# Reading a nanobody interface with a barstar domain-containing protein

A tryptophan, with its broad double ring, is the most distinctive residue of this site. It belongs to our target, a barstar (barnase inhibitor) domain-containing protein, and the binder facing it is a nanobody. Every structure here is a prediction, and every outcome is computed from the predicted interface rather than measured.

Target sequence: MTELVVTLDLDGVKDKAGLMDRCAETLELPDWFGRNWDALADSLADPSVWPAEAADGLLVVVRNWQPYAKARPEEWEIAQEVFSAAVDRAPSLTVMLALGGSS

Starting nanobody: QVQLQESGGGLVQAGGSLRLSCAASGRTFSNYAMGWYRQAPGKEREFVATINRINLPFYADSVKGRFTISRDNAKNTVYLQMNSLKPEDTAVYYCAAFEDRLSSPYPDRAEEYDYWGQGTQVTVSS

This is the structural model for those sequences.
């Protein structure tokens, strides 16, 4: 297995701006990243902007998303649509959502 | 009337693989999250994985990396590919579904699920 695994940890994320910051940090997005839903979808679907270690694929594991989903349910719907659209566009991208493990 | 029917269970040695299927009848489940739970003897029913209506998967930490959930909306079927099986995976596996509004933060709570199958036995021998 040669894919890169990154953890998108949404702990403390309270709104769209926080989500965009966390995505930019996790994916090491360049300074010109536009910090909007369309820009995020394009960046997730474009392997040329992913970390170099993701040459054979990228797995994004989303953690601690439940408080954000509760606080901003409409934004969370959009975020999921962005993740799903990116996976459809980029065959080497996988996104999964973690569910606290032991419960 | 909606029915969920699991198949693909059986006996397998540790380290082996099985693929479970769950076919829904009576309606198209394109607006539904579909998932898998399991129950070992003497234990409570445990969340395994679910896949939402827009094809994003959710996994319990205990199976992440080993199990893969997928769906085929044309066949109204959800699959659970189980690799690297351990004796601890021995259980009856249940298929379940609920209408998915994408805003729910609890796709791992059994009370969210409106439809349940009858279960298929998976036994992993050492």

Numbering runs sequentially along each chain and follows no antibody scheme. In the starting model, the binder's CDR2 loop lies along the target strand carrying M96 and L97 and reaches the helix carrying Q80, F83 and S84. Its CDR3 loop meets target Q66, K70 and E77, and both loops touch target W65 and L99. Each candidate is made from the best design so far and compared with it.

## L56->W

Problem: Binder L56, in CDR2, nestles among target Q80, F83, S84 and L97. What happens when tryptophan takes its place?

Solution: The candidate ranks far lower, and the prediction cannot place it reliably on the target. Tryptophan is hydrophobic like leucine, but its rigid rings probably fit poorly between the helix and the strand.

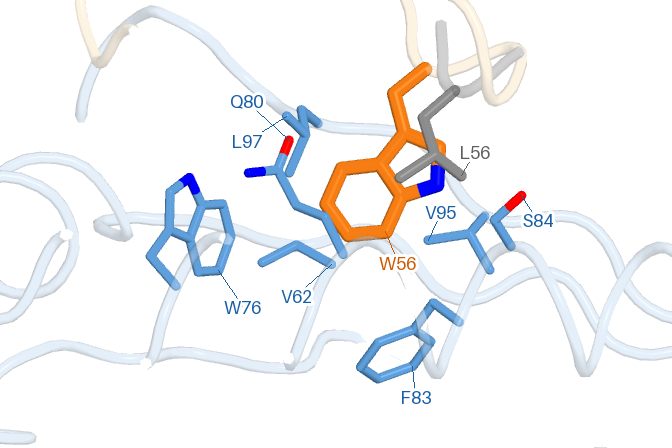
L56->W, with the old side chain in gray, the new one in orange and target residues, including W76, Q80, F83 and L97, in blue. These views use one predicted model apiece and draw its polar contacts as dashes; a bond that most other predictions lack is treated as absent in the text.

## L102->R

Problem: In CDR3, binder L102 rests against target E77, while its backbone hydrogen-bonds to target Q80. How does arginine fare here?

Solution: It ranks far lower, with no dependable binding arrangement. A positive charge near glutamate could form a salt bridge, but proximity does not guarantee the geometry. Leucine may serve better by covering the nonpolar stem of E77.

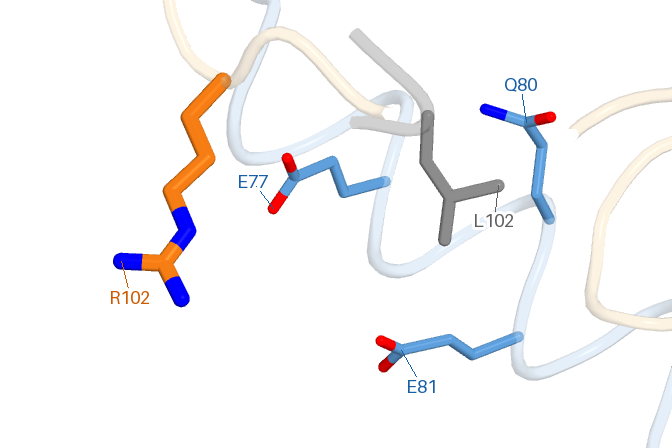
L102->R laid onto the earlier design's pose, beside target E77, Q80 and E81.

## P57->I

Problem: Binder P57, in CDR2, touches target M96 and shares a backbone hydrogen bond with target L97. What does isoleucine do?

Solution: This edit ranks lower. The backbone bond survives, but the contact with M96 goes. Proline likely contributes both a surface for methionine to lie against and a stiffened backbone.

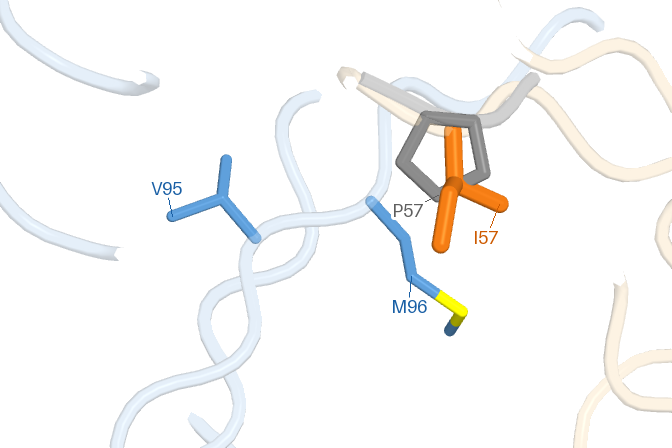
P57->I beside target V95 and M96.

## Y106->S

Problem: Binder Y106, in CDR3, lies against target K70 and hydrogen-bonds to it. Serine has a hydroxyl but no ring. Where does it rank?

Solution: Far lower, and the modelled complex becomes uncertain. Serine's hydroxyl sits close to the backbone, so it probably cannot match tyrosine's reach or its packing surface.

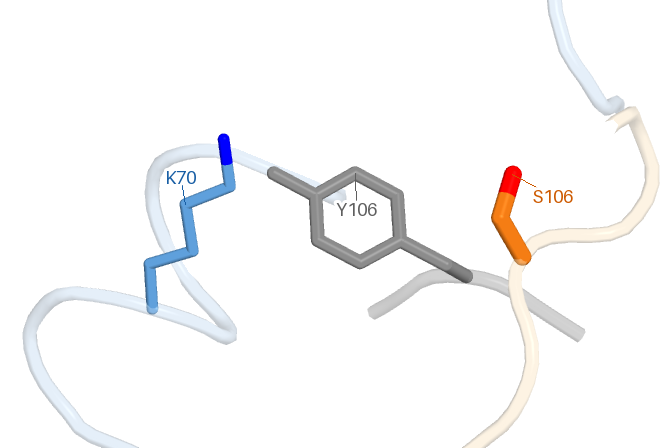
Y106->S overlaid on the earlier design's pose, with target K70.

## Y106->G

Problem: What if binder Y106, with its packing and hydrogen bond to target K70, becomes glycine?

Solution: The candidate ranks far lower and has no trustworthy placement. Glycine offers lysine no side chain at all, and its extra backbone freedom may also loosen CDR3.

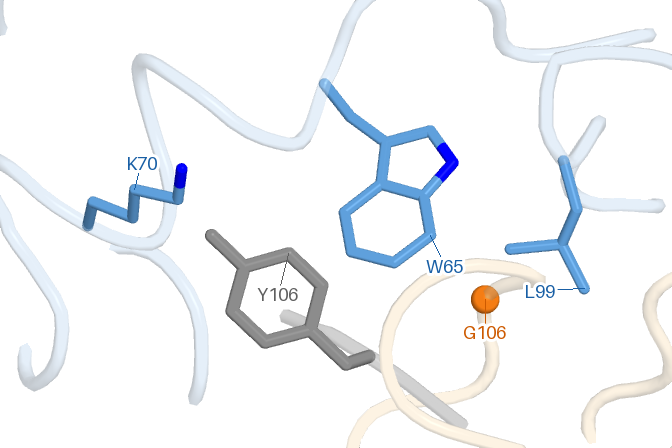
Y106->G set onto the earlier design's pose, near target W65, K70 and L99.

## F58->Y

Problem: Binder F58, in CDR2, presses against target W65, L97 and L99. What follows from adding a hydroxyl to its ring?

Solution: Tyrosine ranks lower. It touches the same target residues, so the contacts alone do not explain the drop. One possibility is that its hydroxyl gives up water in this oily patch without gaining a partner.

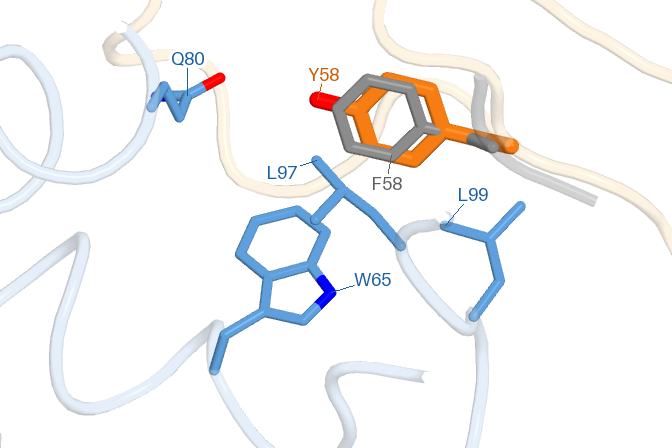
F58->Y among target W65, Q80, L97 and L99.

## L56->T

Problem: Return to binder L56, surrounded by target Q80, F83, S84 and L97. How does the smaller threonine compare?

Solution: It ranks far lower, leaving the binder's position unresolved. Threonine is shorter, more polar and branched next to the backbone, so it likely fails to fill the space leucine occupies.

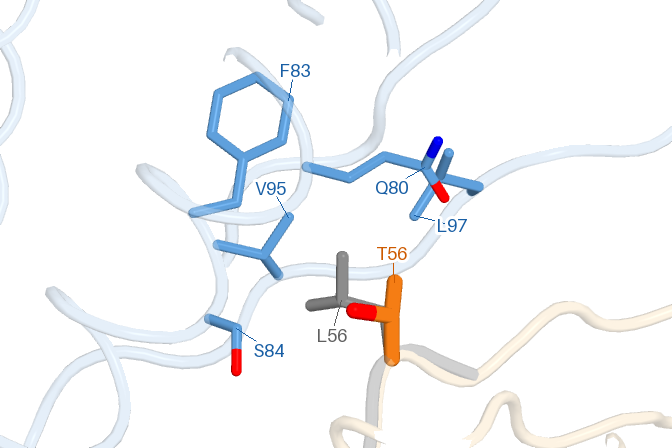
L56->T laid onto the earlier design's pose, with target Q80, F83, S84, V95 and L97.

## L56->G

Problem: Glycine removes the side chain with which binder L56 meets target Q80, F83, S84 and L97. What do you expect?

Solution: This candidate also ranks far lower, and no convincing complex emerges. With both larger and smaller residues losing ground, leucine's size and shape appear to matter.

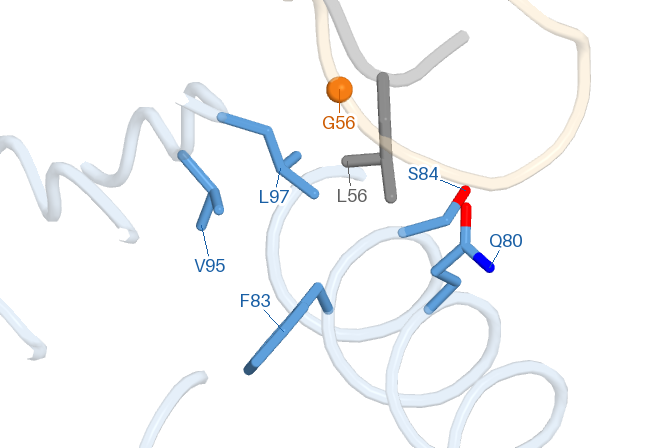
L56->G overlaid on the earlier design's pose, among target Q80, F83, S84, V95 and L97.

## S103->K

Problem: Binder S103, in CDR3, only grazes target P73. What comes of putting lysine there?

Solution: The design ranks far lower and cannot be docked with confidence. So faint an original contact does not explain this. Perhaps the small serine supports a loop shape that a long, charged side chain disturbs.

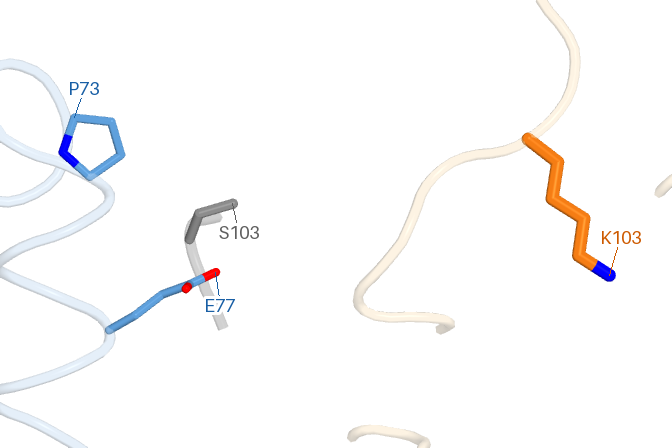
Binder edit S103->K set onto the earlier design's pose, near target P73 and E77.

## F58->M

Problem: Binder F58 holds a flat ring against target W65, L97 and L99. What changes with methionine's flexible chain?

Solution: The candidate ranks far higher and becomes the best design so far, so M58 is carried forward. Methionine touches L97 and L99 but not W65, and binder P107 loses its contact with target L99. Added contacts therefore cannot explain the gain. A slender, unbranched, nonpolar chain may simply settle against the leucines with less strain.

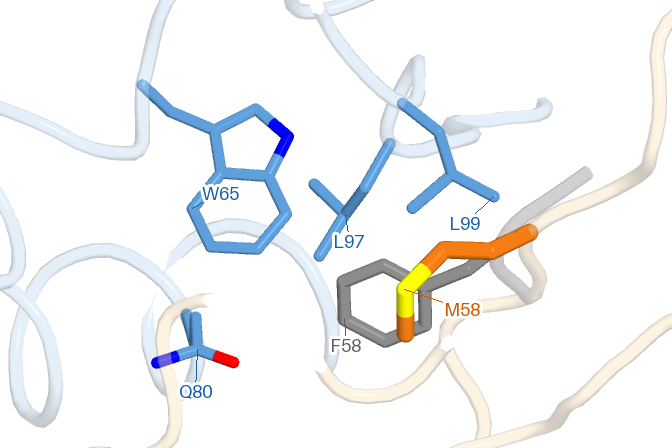
F58->M with target W65, Q80, L97 and L99.

## D108->E

Problem: Binder D108, in CDR3, leans on target L99. Glutamate keeps the charge and adds a methylene group. How does it rank?

Solution: Higher, and E108 joins M58 in the best design so far. Glutamate still meets L99. Elsewhere, binder M58 gains contacts with target W65 and A98, and binder Y106 with target Q66. The extra length may let both loops seat more closely.

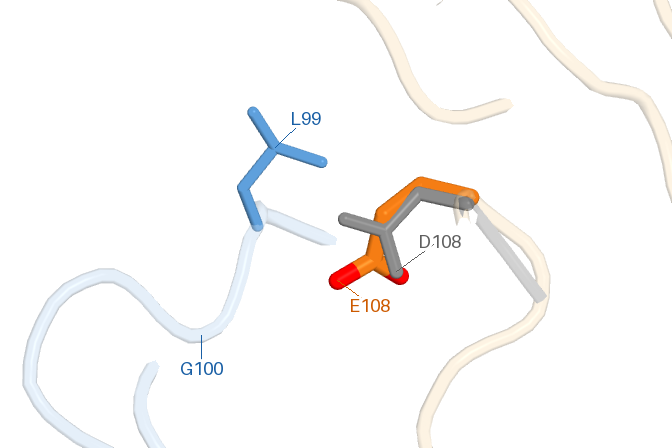
D108->E next to target L99 and G100.

## M58->I

Problem: Binder M58 now contacts target W65, L97, A98 and L99. What about isoleucine, which is also nonpolar and similar in size?

Solution: Isoleucine ranks far lower. It keeps W65, L97 and L99 but misses A98. Taken with phenylalanine and tyrosine, this suggests that the patch prefers a flexible, unbranched chain to either a ring or a branch near the backbone.

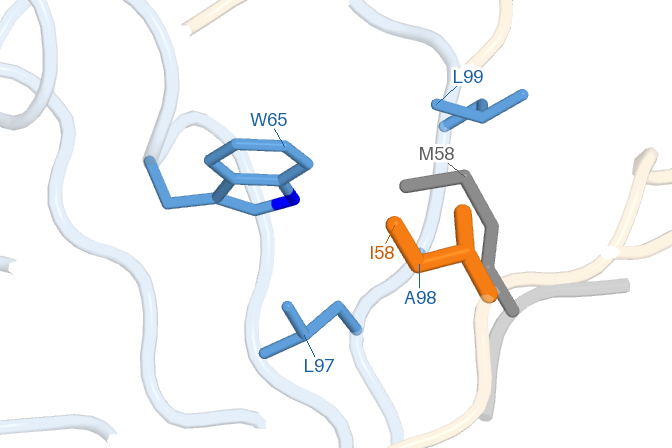
M58->I against target W65, L97, A98 and L99.

## R101->P

Problem: Binder R101, in CDR3, makes only glancing contact with target E77. What is the effect of proline?

Solution: The edit ranks far lower, and P101 has no consistent partner on the target. The contact change seems too small to account for that. Proline may distort the loop, and losing a positive charge near E77 could add to the cost.

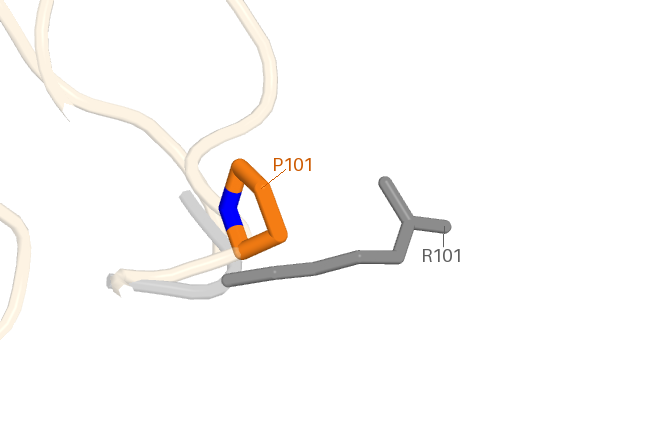
R101->P, with no target residue close enough to be drawn.

## L56->F

Problem: In the best design so far, binder L56 touches target V95 as well as Q80, F83, S84 and L97. How does phenylalanine do?

Solution: It ranks far lower. The ring keeps those neighbours except S84. Farther off, binder M58 loses target A98, while binder Y106 loses its contact with target Q66 and its hydrogen bond to K70. A ring that fits less well than leucine probably shifts the binder enough to affect both loops.

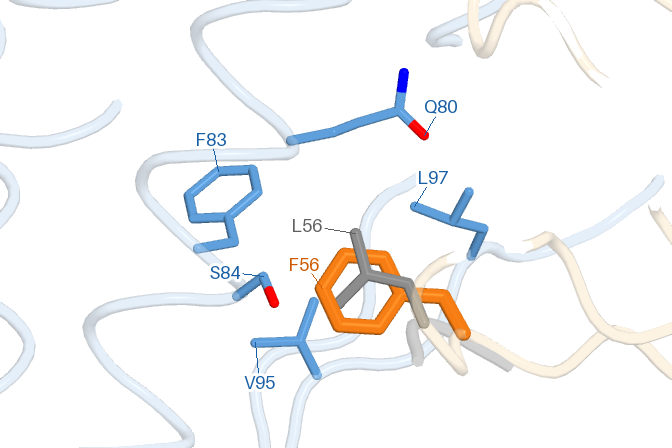
L56->F among target Q80, F83, S84, V95 and L97.

## P107->L

Problem: Binder P107, in CDR3, sits against target W65. What happens with the larger leucine?

Solution: The candidate ranks lower. Leucine still reaches W65, but binder M58 no longer does, and binder Y106 parts from target Q66. Proline's compact ring likely helps position the loop while leaving room for its neighbours.

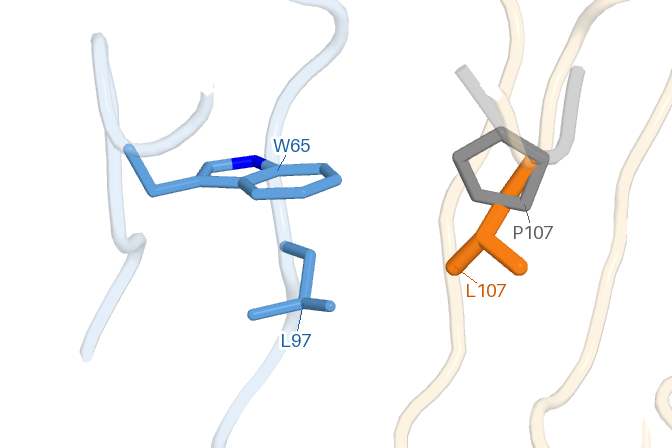
P107->L beside target W65 and L97.

## Y106->L

Problem: Binder Y106 now lies against target Q66 and K70, with a hydrogen bond to K70. Where does leucine leave the design?

Solution: It ranks far lower. L106 merely brushes target W65 and L97. Binder P105 gains contact with W65, but binder L56, M58 and L102 lose their packing against target S84, W65 and Q80, respectively. Nonpolar bulk alone seems unable to replace tyrosine's long ring and polar tip.

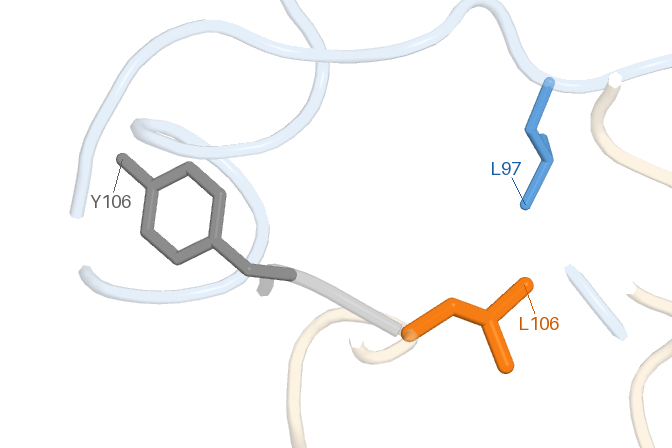
Y106->L near target L97, with the old binder laid onto the new pose.

## Y106->N

Problem: Asparagine offers a polar amide where binder Y106 meets target Q66 and hydrogen-bonds to K70. How does it compare?

Solution: This candidate ranks lower. N106 makes no lasting contact with the target, and binder P105 loses target Q66. Like serine, glycine and leucine, asparagine probably lacks the necessary reach. The contacts do not show why its penalty is milder.

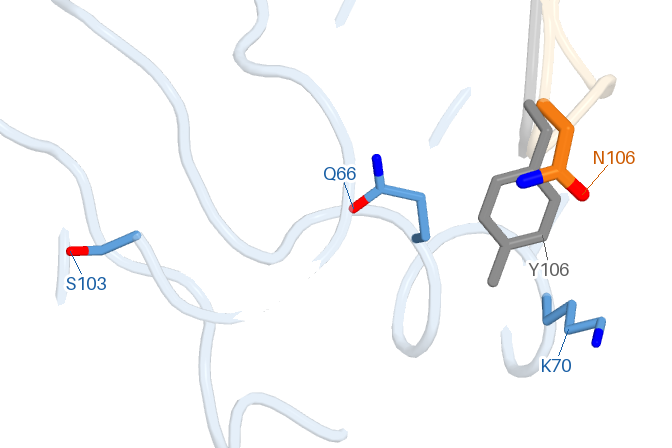
Y106->N with the target's Q66, K70 and S103.

## What this target wants from a binder

The best design overall carries F58->M and D108->E. It ranks far higher than the start, and its interface is predicted with confidence.

Final nanobody: QVQLQESGGGLVQAGGSLRLSCAASGRTFSNYAMGWYRQAPGKEREFVATINRINLPMYADSVKGRFTISRDNAKNTVYLQMNSLKPEDTAVYYCAAFEDRLSSPYPERAEEYDYWGQGTQVTVSS

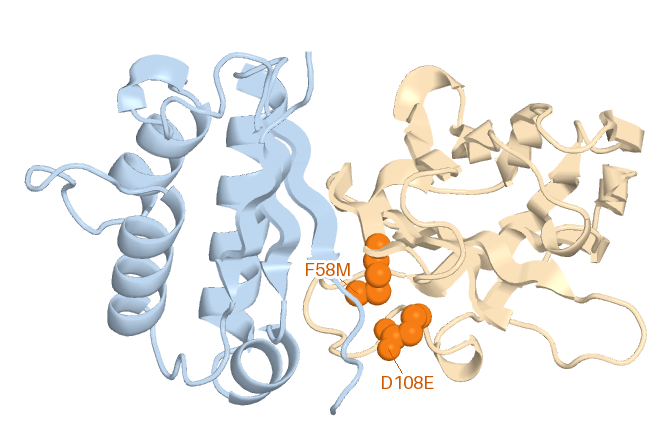
The whole final complex, with the target in pale blue, the binder in pale orange and the changed side chains, M58 and E108, as orange spheres.

In binder CDR2, the predictions favor closely fitted nonpolar side chains: leucine at 56 between the target's helix and strand, proline at 57 against target M96, and flexible methionine at 58 across target W65, L97, A98 and L99. Hydrogen bonds from binder N52 to target Q80 and from the backbone of binder I54 to target S84 accompany these, though no edit tests them.

In binder CDR3, they favor leucine at 102 against target E77 and Q80, tyrosine at 106 reaching target Q66 and K70, proline at 107 on target W65, and glutamate at 108 beside target L99.

The predicted choices to avoid in the binder are rings or small residues at 56, isoleucine at 57, rings or isoleucine at 58, shorter side chains at 106 and leucine at 107. Proline at 101 and positive charges at 102 or 103 also rank far lower, so even positions with little direct contact deserve care.